Scientist: The target is a DUF4242 domain-containing protein from Bacteria, and the binder is a nanobody. Both are numbered sequentially along the chain shown, so the nanobody numbers follow no antibody scheme.
Target sequence: MPRYLIERTFPDGLNLPMNDIGATALGGIIMRNAEKGVTWVQSFVSPDKSKSFCIYDSPSPEAIRSTAQKNSLPVDKITEVRVLDPYFYR
Starting nanobody: QVQLQESGGGLVQAGGSLRLSCAASAALAGIKLMGWYRQAPGKERAAAAAAYGDDYTWAADSVKGRFTISRDNAKNTVYLQMNSLKPEDTAVYYCAAFNIGSPRGDYWGQGTQVTVSS

The two are predicted to dock like this:
């Protein structure tokens, strides 16, 4: 399964609190993504919450754009990536 | 200008049922996350149930199995079906909508009173 880095900008800040409301939104996003074979791996969020860098496994960048549209999530750029881990070189 | 309008509150006997409705303005049509909060006398406002879209839902443990949230995206309306009501469910119930992309895009209704008599 190809892996992608998705960059997103939230001008007013990402609003995904660490509580049951945020968990509900995240569960819904994950379920919507799964409809197109898109699997969330990990995300990184800037300290001011204005940007996110999401790692997804997906059959195509088109699937990522489709699910992002359904979830009303911005997409600045999608880049196919591979894993480089320090433990691979020990 | 009303963005969220609750209806359906009132007085009901314990064991009864009540259905709350929350109509969202067209300006909120893109918001995926909506829910119901309640505030009992002397308590803090607490989340009772939430929905993401029309098919992913959550309910607080205190109401799980008794309250069901549902959403009609075509009517831009969210519902709270309240069954097996108890006096402890007496509260003002608020509809809320949350914009994941902006904390400033959170919206609250005016509230509707639900009173459950024993």
């Amino acid at each position: 399964m190809p892996r992608y880095l998705i960059e997103r900008t939230f001008p007013d800040g990402l609003n995904l609190p660490m509580n049951d409301i945020g968990a509900t939104a995240l569960g819904g996003i994950i379920m919507r993504n799964a409809e197109k074979g898109v699997t969330w791996v990990q995300s990184f969020v800037s300290p001011d919450k204005s940007k996110s860098f999401c790692i997804y496994d997906s059959p195509s960048p088109e699937a990522i754009r489709s699910t992002a549209q359904k979830n009303s999530l911005p997409v600045d750029k999608i880049t196919e990536v591979r894993v480089l881990d320090p433990y691979f070189y020990r | 200008q009303v963005q969220l309008q609750e209806s359906g509150g009132g007085l009901v006997q314990a064991g009864g049922s009540l259905r709350l409705s929350c109509a969202a303005s067209a300006a909120l049509a893109g918001i995926k996350l909506m829910g119901w909060y309640r505030q009992a006398p002397g308590k803090e406002r607490a989340a009772a149930a939430a929905a993401y879209g029309d098919d992913y839902t959550w309910a607080a443990d205190s109401v799980k199995g008794r309250f069901t949230i549902s959403r009609d995206n075509a009517k831009n309306t969210v519902y709270l079906q309240m069954n097996s009501l108890k006096p402890e469910d007496t509260a003002v119930y608020y509809c809320a909508a949350f914009n994941i992309g902006s904390p400033r895009g959170d919206y609250w209704g005016q509230g509707t009173q639900v009173t459950v008599s024993s």
How does this design sit on the target?

Colleague: Everything here, structures and outcomes alike, is computed; nobody has measured any binding. In the model, the nanobody covers a helical face of the target and the loops beside it. From CDR1, Leu33 packs on the target's Ile21, Thr24 and Ala25. From CDR2, Trp58 packs on Asp20 and Thr24, Tyr52 reaches Asn71, and Asp55 forms a salt bridge with Arg32, though it also lies near Glu35, which has the same charge. CDR3 follows the loop from Asp12 to Asn15: Ile100 pairs backbone to backbone with Asn15, Pro103 packs on Gly13 and Asn15, and Phe98 reaches back to Ile21.

Scientist: The first step is G101V, in CDR3. Does it make this a weaker binder?

Colleague: Not weaker; stronger, by prediction, so Val101 enters the working design. Gly101 only skims the target's Phe10, Asp12 and Gly13, whereas Val101 packs on Phe10. A likely reason is that glycine has no side chain to offer, while valine gives the aromatic ring a nonpolar partner. Elsewhere, the binder's Lys32 now packs on Asn71, and Asp55 no longer packs on Met31.

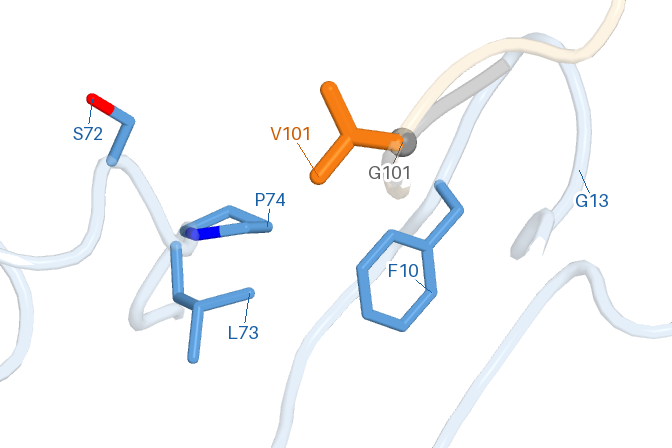
Close-up of G101V beside the target's Phe10, Gly13, Ser72, Leu73 and Pro74, with the old side chain gray, the new one orange and the target blue. The close-ups each come from a single predicted structure, whose polar contacts are dashed; the description keeps to bonds found in a majority of the models.

Scientist: Next come three substitutions together: A51Y and W58Q in CDR2, and P103N in CDR3. Is this variant worse than the working design?

Colleague: Yes, it is predicted to be worse, and the working design stays as it is. Tyr51 comes no closer to Thr24 than Ala51 does. Gln58 keeps the packing on Thr24 but loses Asp20. Asn103 trades proline's packing on Asp12, Gly13 and Asn15 for backbone pairing with Asp12 and Gly13. Tyr52 also loses its hydrogen bond to Asn71. Giving up tryptophan's broad aromatic surface may hurt, but the three changes can't be separated.

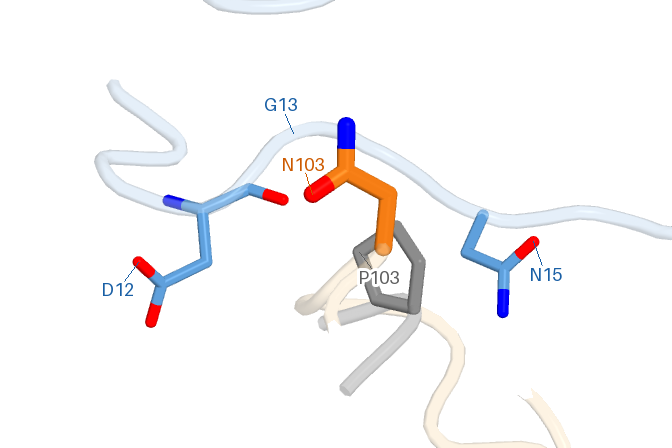
Close-up of P103N beside the target's Asp12, Gly13 and Asn15.

Scientist: Now L33R in CDR1, A51G in CDR2 and I100K in CDR3, all at once. Does that enhance binding?

Colleague: No, the predicted binding falls sharply, and the set is dropped. In the working design Leu33 packs on Ile21, Thr24 and Ala25, and Ile100 pairs with Asn15 through its backbone. With the three substitutions, the model can't place the binder reliably, so there are no new contacts to read. Two positive charges replacing two greasy side chains could plausibly account for it, though no single change can be blamed.

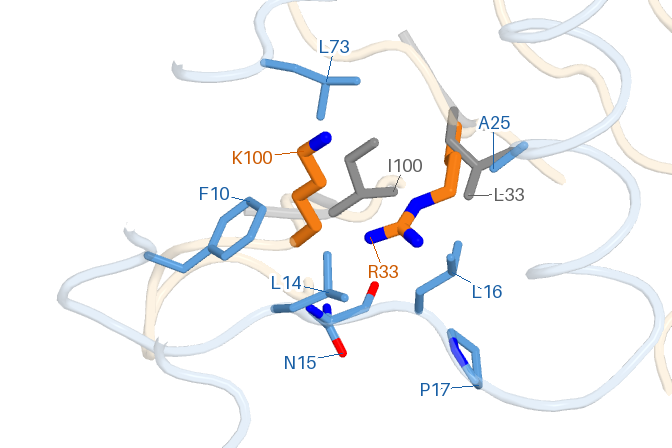
Close-up of L33R and I100K, laid onto the earlier design's pose, near the target's Phe10, Leu14, Asn15, Leu16, Pro17, Ala25 and Leu73.

Scientist: I100S changes that CDR3 position alone. Would it be a step backward?

Colleague: Yes, a large one by prediction, so Ile100 stays. Again the model finds no dependable placement. The contact listed for Ile100 is its backbone pairing with Asn15, which serine could in principle also make, so the contacts alone don't explain the drop. Serine is smaller and more polar, which suggests that isoleucine's nonpolar bulk matters here.

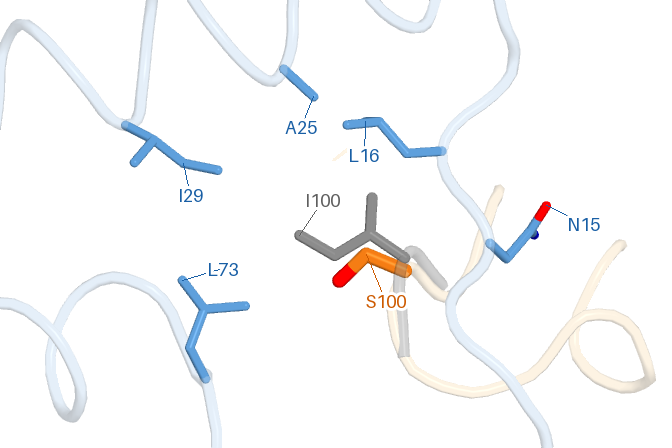
Close-up of I100S near the target's Asn15, Leu16, Ala25, Ile29 and Leu73.

Scientist: The next step combines M34T in CDR1 with F98Y and P103A in CDR3. Does it weaken the binder?

Colleague: Not weaker; it is predicted to be stronger, and all three substitutions are carried forward. Met34 has no steady contact, and Thr34 merely comes near Ile21. Tyr98 keeps phenylalanine's packing on Ile21 and adds Pro17. Ala103 gives up proline's packing for backbone pairing with Asp12 and Gly13. Around them, Leu33 shifts from Thr24 to Pro17, Tyr37 gains a hydrogen bond to Asn19, and Ala50 now packs on Ile21. Tyrosine's extra contact may help, but the gain belongs to the set.

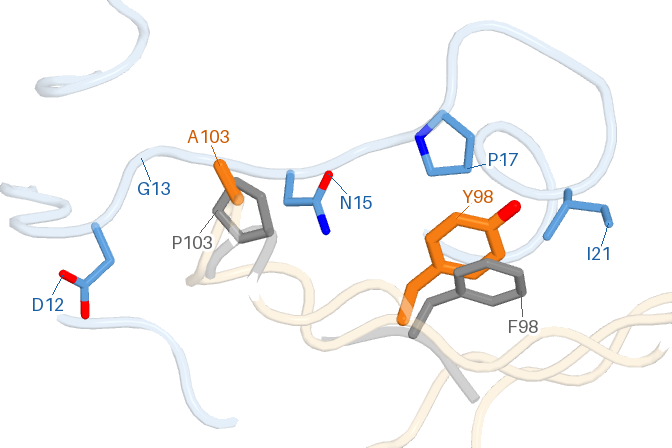
Close-up of P103A and F98Y beside the target's Asp12, Gly13, Asn15, Pro17 and Ile21.

Scientist: A103N revisits that CDR3 position. Is it worse than the working design?

Colleague: No, the two are predicted to be comparable, so Ala103 stays. Asn103 keeps the backbone pairing with Asp12 and Gly13, and its side chain adds a hydrogen bond to the backbone of Asp12. The extra bond brings no visible gain, perhaps because a polar side chain must give up water to make it.

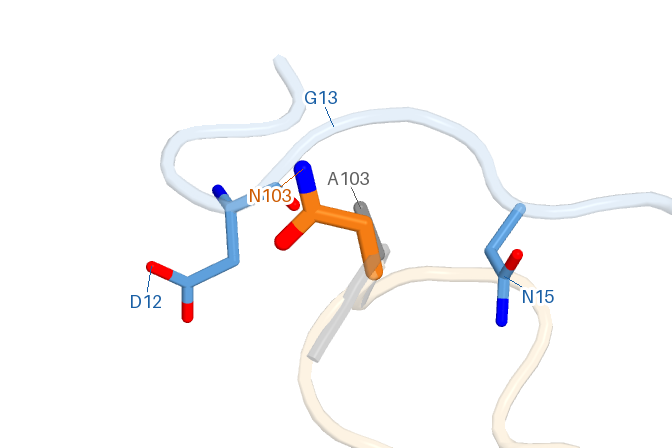
Close-up of A103N beside the target's Asp12, Gly13 and Asn15.

Scientist: And A103V, at the same place? Does it enhance binding?

Colleague: No, the predicted binding is essentially unaltered, and alanine is kept. Val103 holds the same backbone pairing with Asp12 and Gly13 and adds some packing on Gly13. Glycine offers little surface to pack against, which may be why the larger side chain earns nothing.

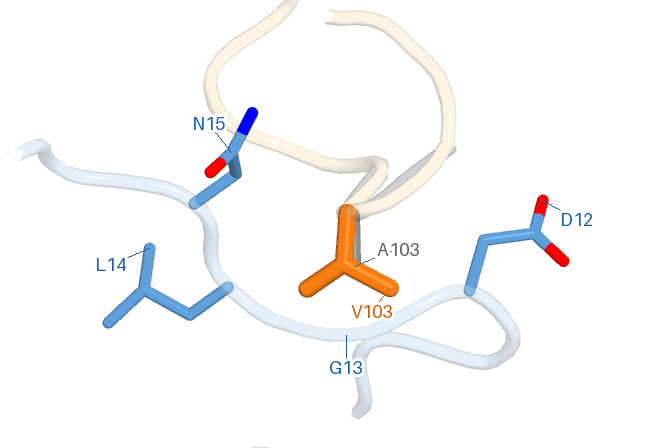
Close-up of A103V beside the target's Asp12, Gly13, Leu14 and Asn15.

Scientist: Moving to CDR2, would A50T be a step backward?

Colleague: Yes, binding is predicted to worsen, and Ala50 remains. On its own account Thr50 looks fine: it still packs on Ile21 and Thr24 and adds a hydrogen bond to Thr24. The losses are next door. Tyr37 gives up both its hydrogen bond to Asn19 and its packing on Ile21, and Leu33 moves from Pro17 to Thr24. The bulkier threonine may be unsettling its neighbors.

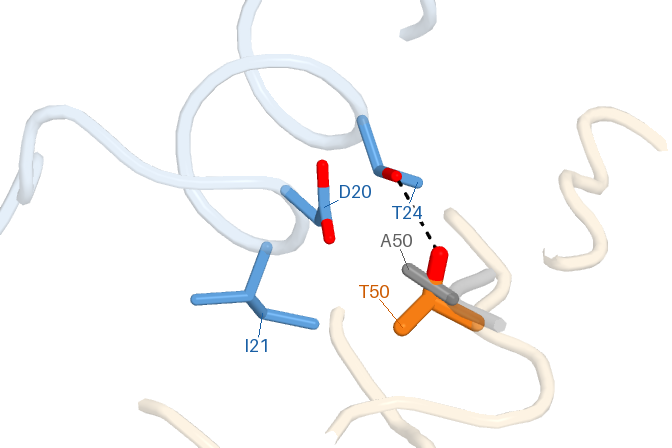
Close-up of A50T beside the target's Asp20, Ile21 and Thr24.

Scientist: L33W puts a large aromatic in CDR1. Does it make a weaker binder?

Colleague: Yes, far weaker by prediction, so Leu33 stays. Leucine packs on Pro17, Ile21 and Ala25. Trp33 keeps Ile21, adds Thr24 and bonds to the backbone of Ile21, but it loses Pro17 and Ala25. Tyr37 also loses its contacts with Asn19 and Ile21, Lys32 leaves Asn71, and Asp55 again lies near the like-charged Glu35. Tryptophan is probably too big for this spot.

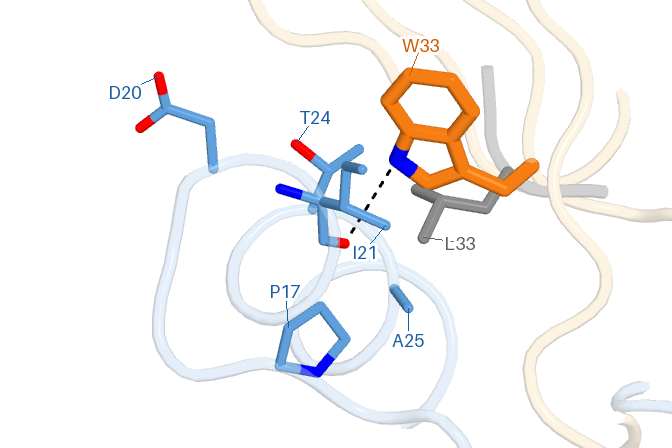
Close-up of L33W beside the target's Pro17, Asp20, Ile21, Thr24 and Ala25.

Scientist: D106S is at the far end of CDR3. Is it worse than the working design?

Colleague: No, it is predicted to be better, and Ser106 joins the working design. The contacts hardly explain why: Asp106 makes a hydrogen bond to Asn15, and so does Ser106. One possibility is that a neutral side chain makes that bond without the cost of drawing a charge out of water.

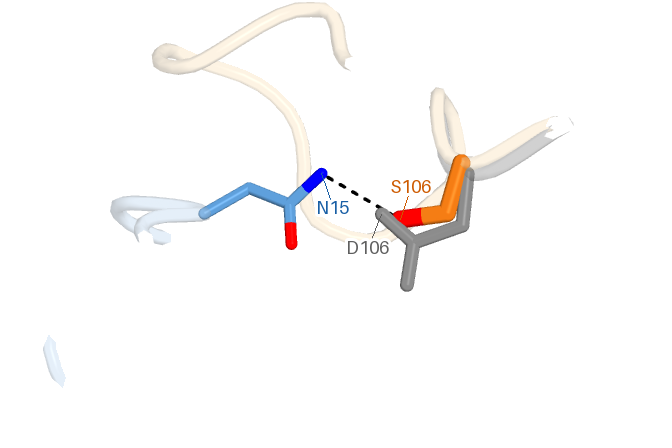
Close-up of D106S beside the target's Asn15.

Scientist: L33M is a gentler change at the CDR1 position. Does it enhance binding?

Colleague: No, it is predicted to reduce binding severely, and leucine is kept. Met33 still packs on Ile21 and Ala25 and picks up Thr24, but loses Pro17. Tyr37 drops its hydrogen bond to Asn19, and Ala50 no longer packs on Ile21. Both side chains are nonpolar and similar in size, so these modest shifts don't account for so large a fall.

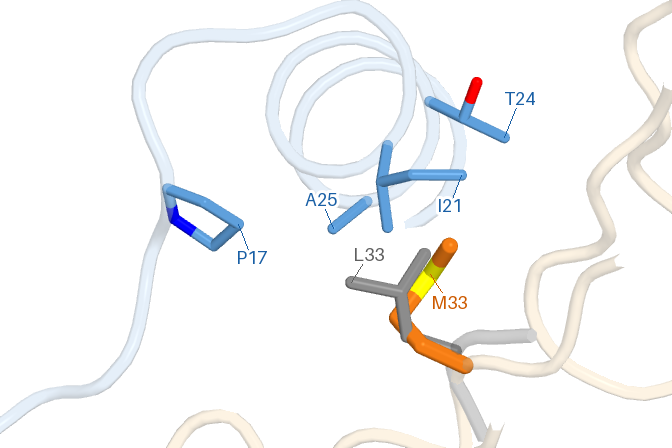
Close-up of L33M beside the target's Pro17, Ile21, Thr24 and Ala25.

Scientist: Back in CDR3, would I100Y be a step backward?

Colleague: Yes, the model expects weaker binding, so Ile100 stays. Tyr100 keeps the backbone pairing with Asn15 but exchanges isoleucine's packing on Leu16 for packing on Ile29 and Leu73, and its side chain bonds to the backbone of Asn71. That is more contact, not less, yet the result is worse. Tyrosine's size and polar hydroxyl may suit this spot less well than a compact, nonpolar side chain.

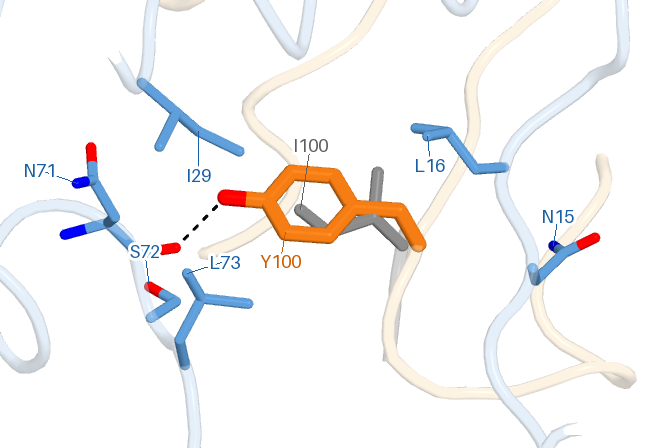
Close-up of I100Y beside the target's Asn15, Leu16, Ile29, Asn71, Ser72 and Leu73.

Scientist: Another trio: D55E in CDR2, with Y98L and V101I in CDR3. Is the binder weaker for it?

Colleague: Yes, much weaker in the predictions, and none of the three is kept. Glu55 loses aspartate's salt bridge with Arg32 and only grazes Met31. Leu98 has no lasting contact where Tyr98 packs on Pro17 and Ile21. Ile101 still packs on Phe10, just as valine does. The lost salt bridge and the lost aromatic are both plausible causes, but they can't be told apart here.

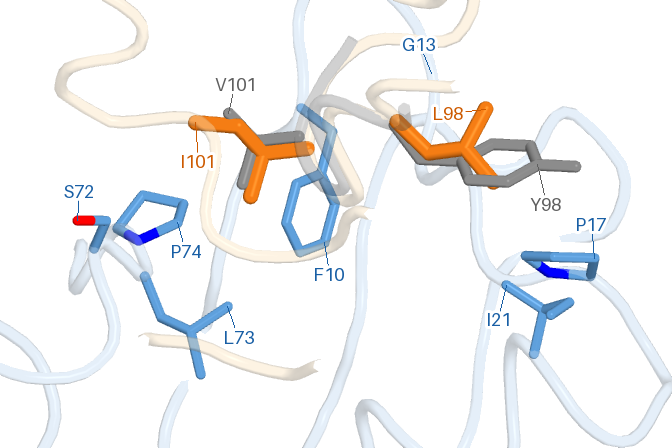
Close-up of V101I and Y98L near the target's Phe10, Gly13, Pro17, Ile21, Ser72, Leu73 and Pro74.

Scientist: T34M restores the original CDR1 residue. Is it worse than the working design?

Colleague: No, they are predicted to be comparable, and Thr34 stays. Threonine only comes near Ile21, and methionine has no steady contact at all. Leu33 does lose its packing on Pro17, at no apparent cost. With so little contact either way, the side chain here probably matters little to the interface.

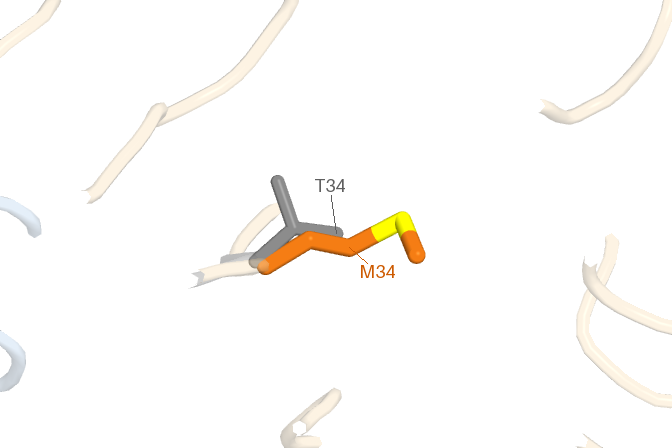
Close-up of T34M, with no target residue close enough to be drawn.

Scientist: One position along in CDR1, does G35S enhance binding?

Colleague: No, it is predicted to reduce binding, so Gly35 stays. Gly35 just approaches Ile21, while Ser35 packs on it. Leu33 again loses Pro17, but T34M shows the same loss without a penalty, so that alone is a poor explanation. Perhaps there is simply little room for a side chain here.

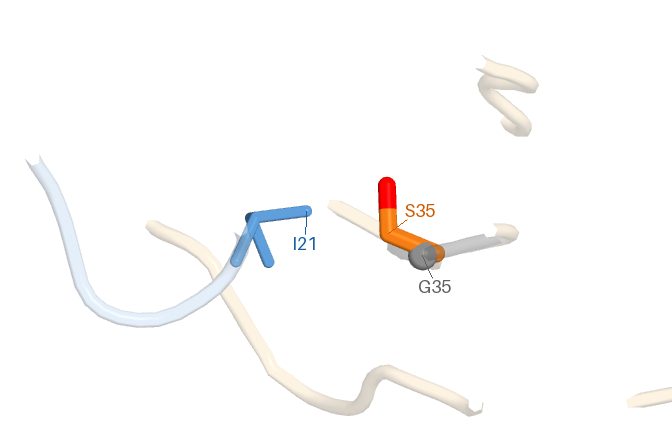
Close-up of G35S beside the target's Ile21.

Scientist: Y98D tests the CDR3 tyrosine by itself. Would it be a step backward?

Colleague: Yes, a big one by prediction, and Tyr98 is kept. Tyrosine packs on Pro17 and Ile21; Asp98 merely comes near Asn15 and Pro17. Tyr52 gains packing on Thr24, which doesn't make up for it. A small, charged side chain is a poor match for a nonpolar patch, which likely explains the loss.

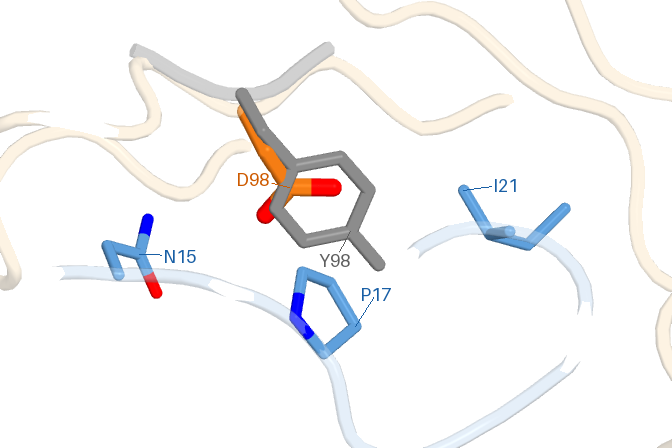
Close-up of Y98D beside the target's Asn15, Pro17 and Ile21.

Scientist: Then G35T in CDR1, A51L in CDR2 and Y98M in CDR3, together. Does this make a weaker binder?

Colleague: Yes, a weaker one by prediction, and the working design is unchanged. Thr35 packs on Ile21, Leu51 has no steady contact, and Met98 holds Pro17 and adds Asn15 but lets go of Ile21. Tyr37 loses both Asn19 and Ile21. Losing the aromatic ring may contribute, though the trio can't be untangled.

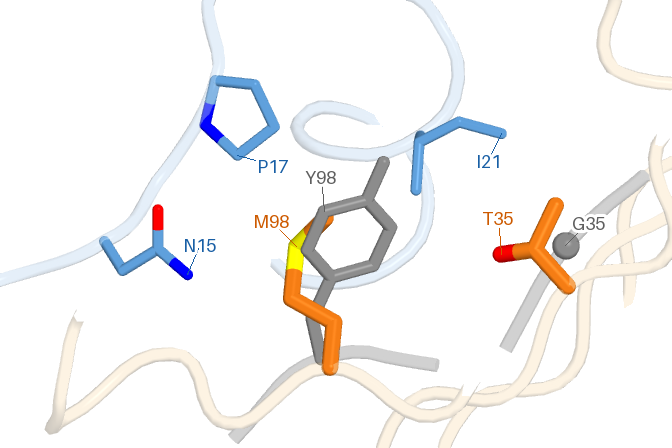
Close-up of Y98M and G35T beside the target's Asn15, Pro17 and Ile21.

Scientist: So which design comes out on top?

Colleague: The one carrying G101V, M34T, F98Y, P103A and D106S, which is predicted to be far better than the start.
Final nanobody: QVQLQESGGGLVQAGGSLRLSCAASAALAGIKLTGWYRQAPGKERAAAAAAYGDDYTWAADSVKGRFTISRDNAKNTVYLQMNSLKPEDTAVYYCAAYNIVSARGSYWGQGTQVTVSS

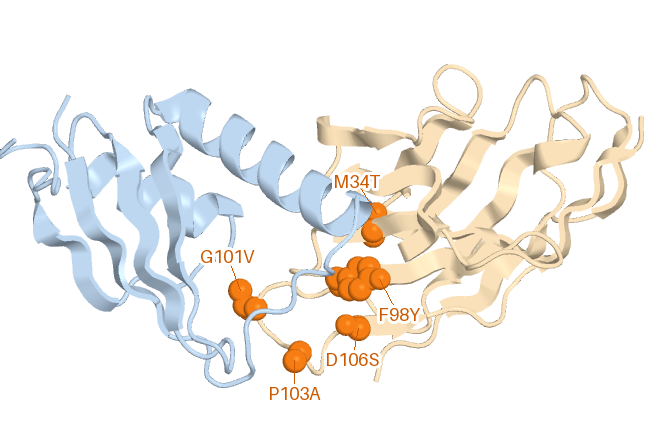
The whole final complex, target pale blue and binder pale orange, with the side chains that differ from the start shown as orange spheres.

Scientist: What does this target want from a binder, then?

Colleague: The predictions favor nonpolar side chains of the right size against the helix and its neighboring loop. Position 33 wants leucine: methionine and tryptophan each cost a great deal, and arginine fails within a set. Position 100 wants isoleucine, since serine and tyrosine both lose out alone. Position 98 favors an aromatic, ideally tyrosine, over Pro17 and Ile21; aspartate is very costly there, while leucine and methionine appear only in losing sets.

At 101, valine on Phe10 beats glycine. At 103, alanine, asparagine and valine are predicted to be equivalent, so the backbone pairing with Asp12 and Gly13 seems to matter more than the side chain. Serine at 106 keeps the bond to Asn15 without a charge. Position 34 tolerates threonine or methionine.

Keep 50 and 35 small, as alanine and glycine. Asp55, facing Arg32, and Trp58, on Asp20 and Thr24, look worth keeping, though each was changed only alongside other residues. Above all, avoid putting charge against the nonpolar patch, and don't assume that an added contact means a better predicted binder.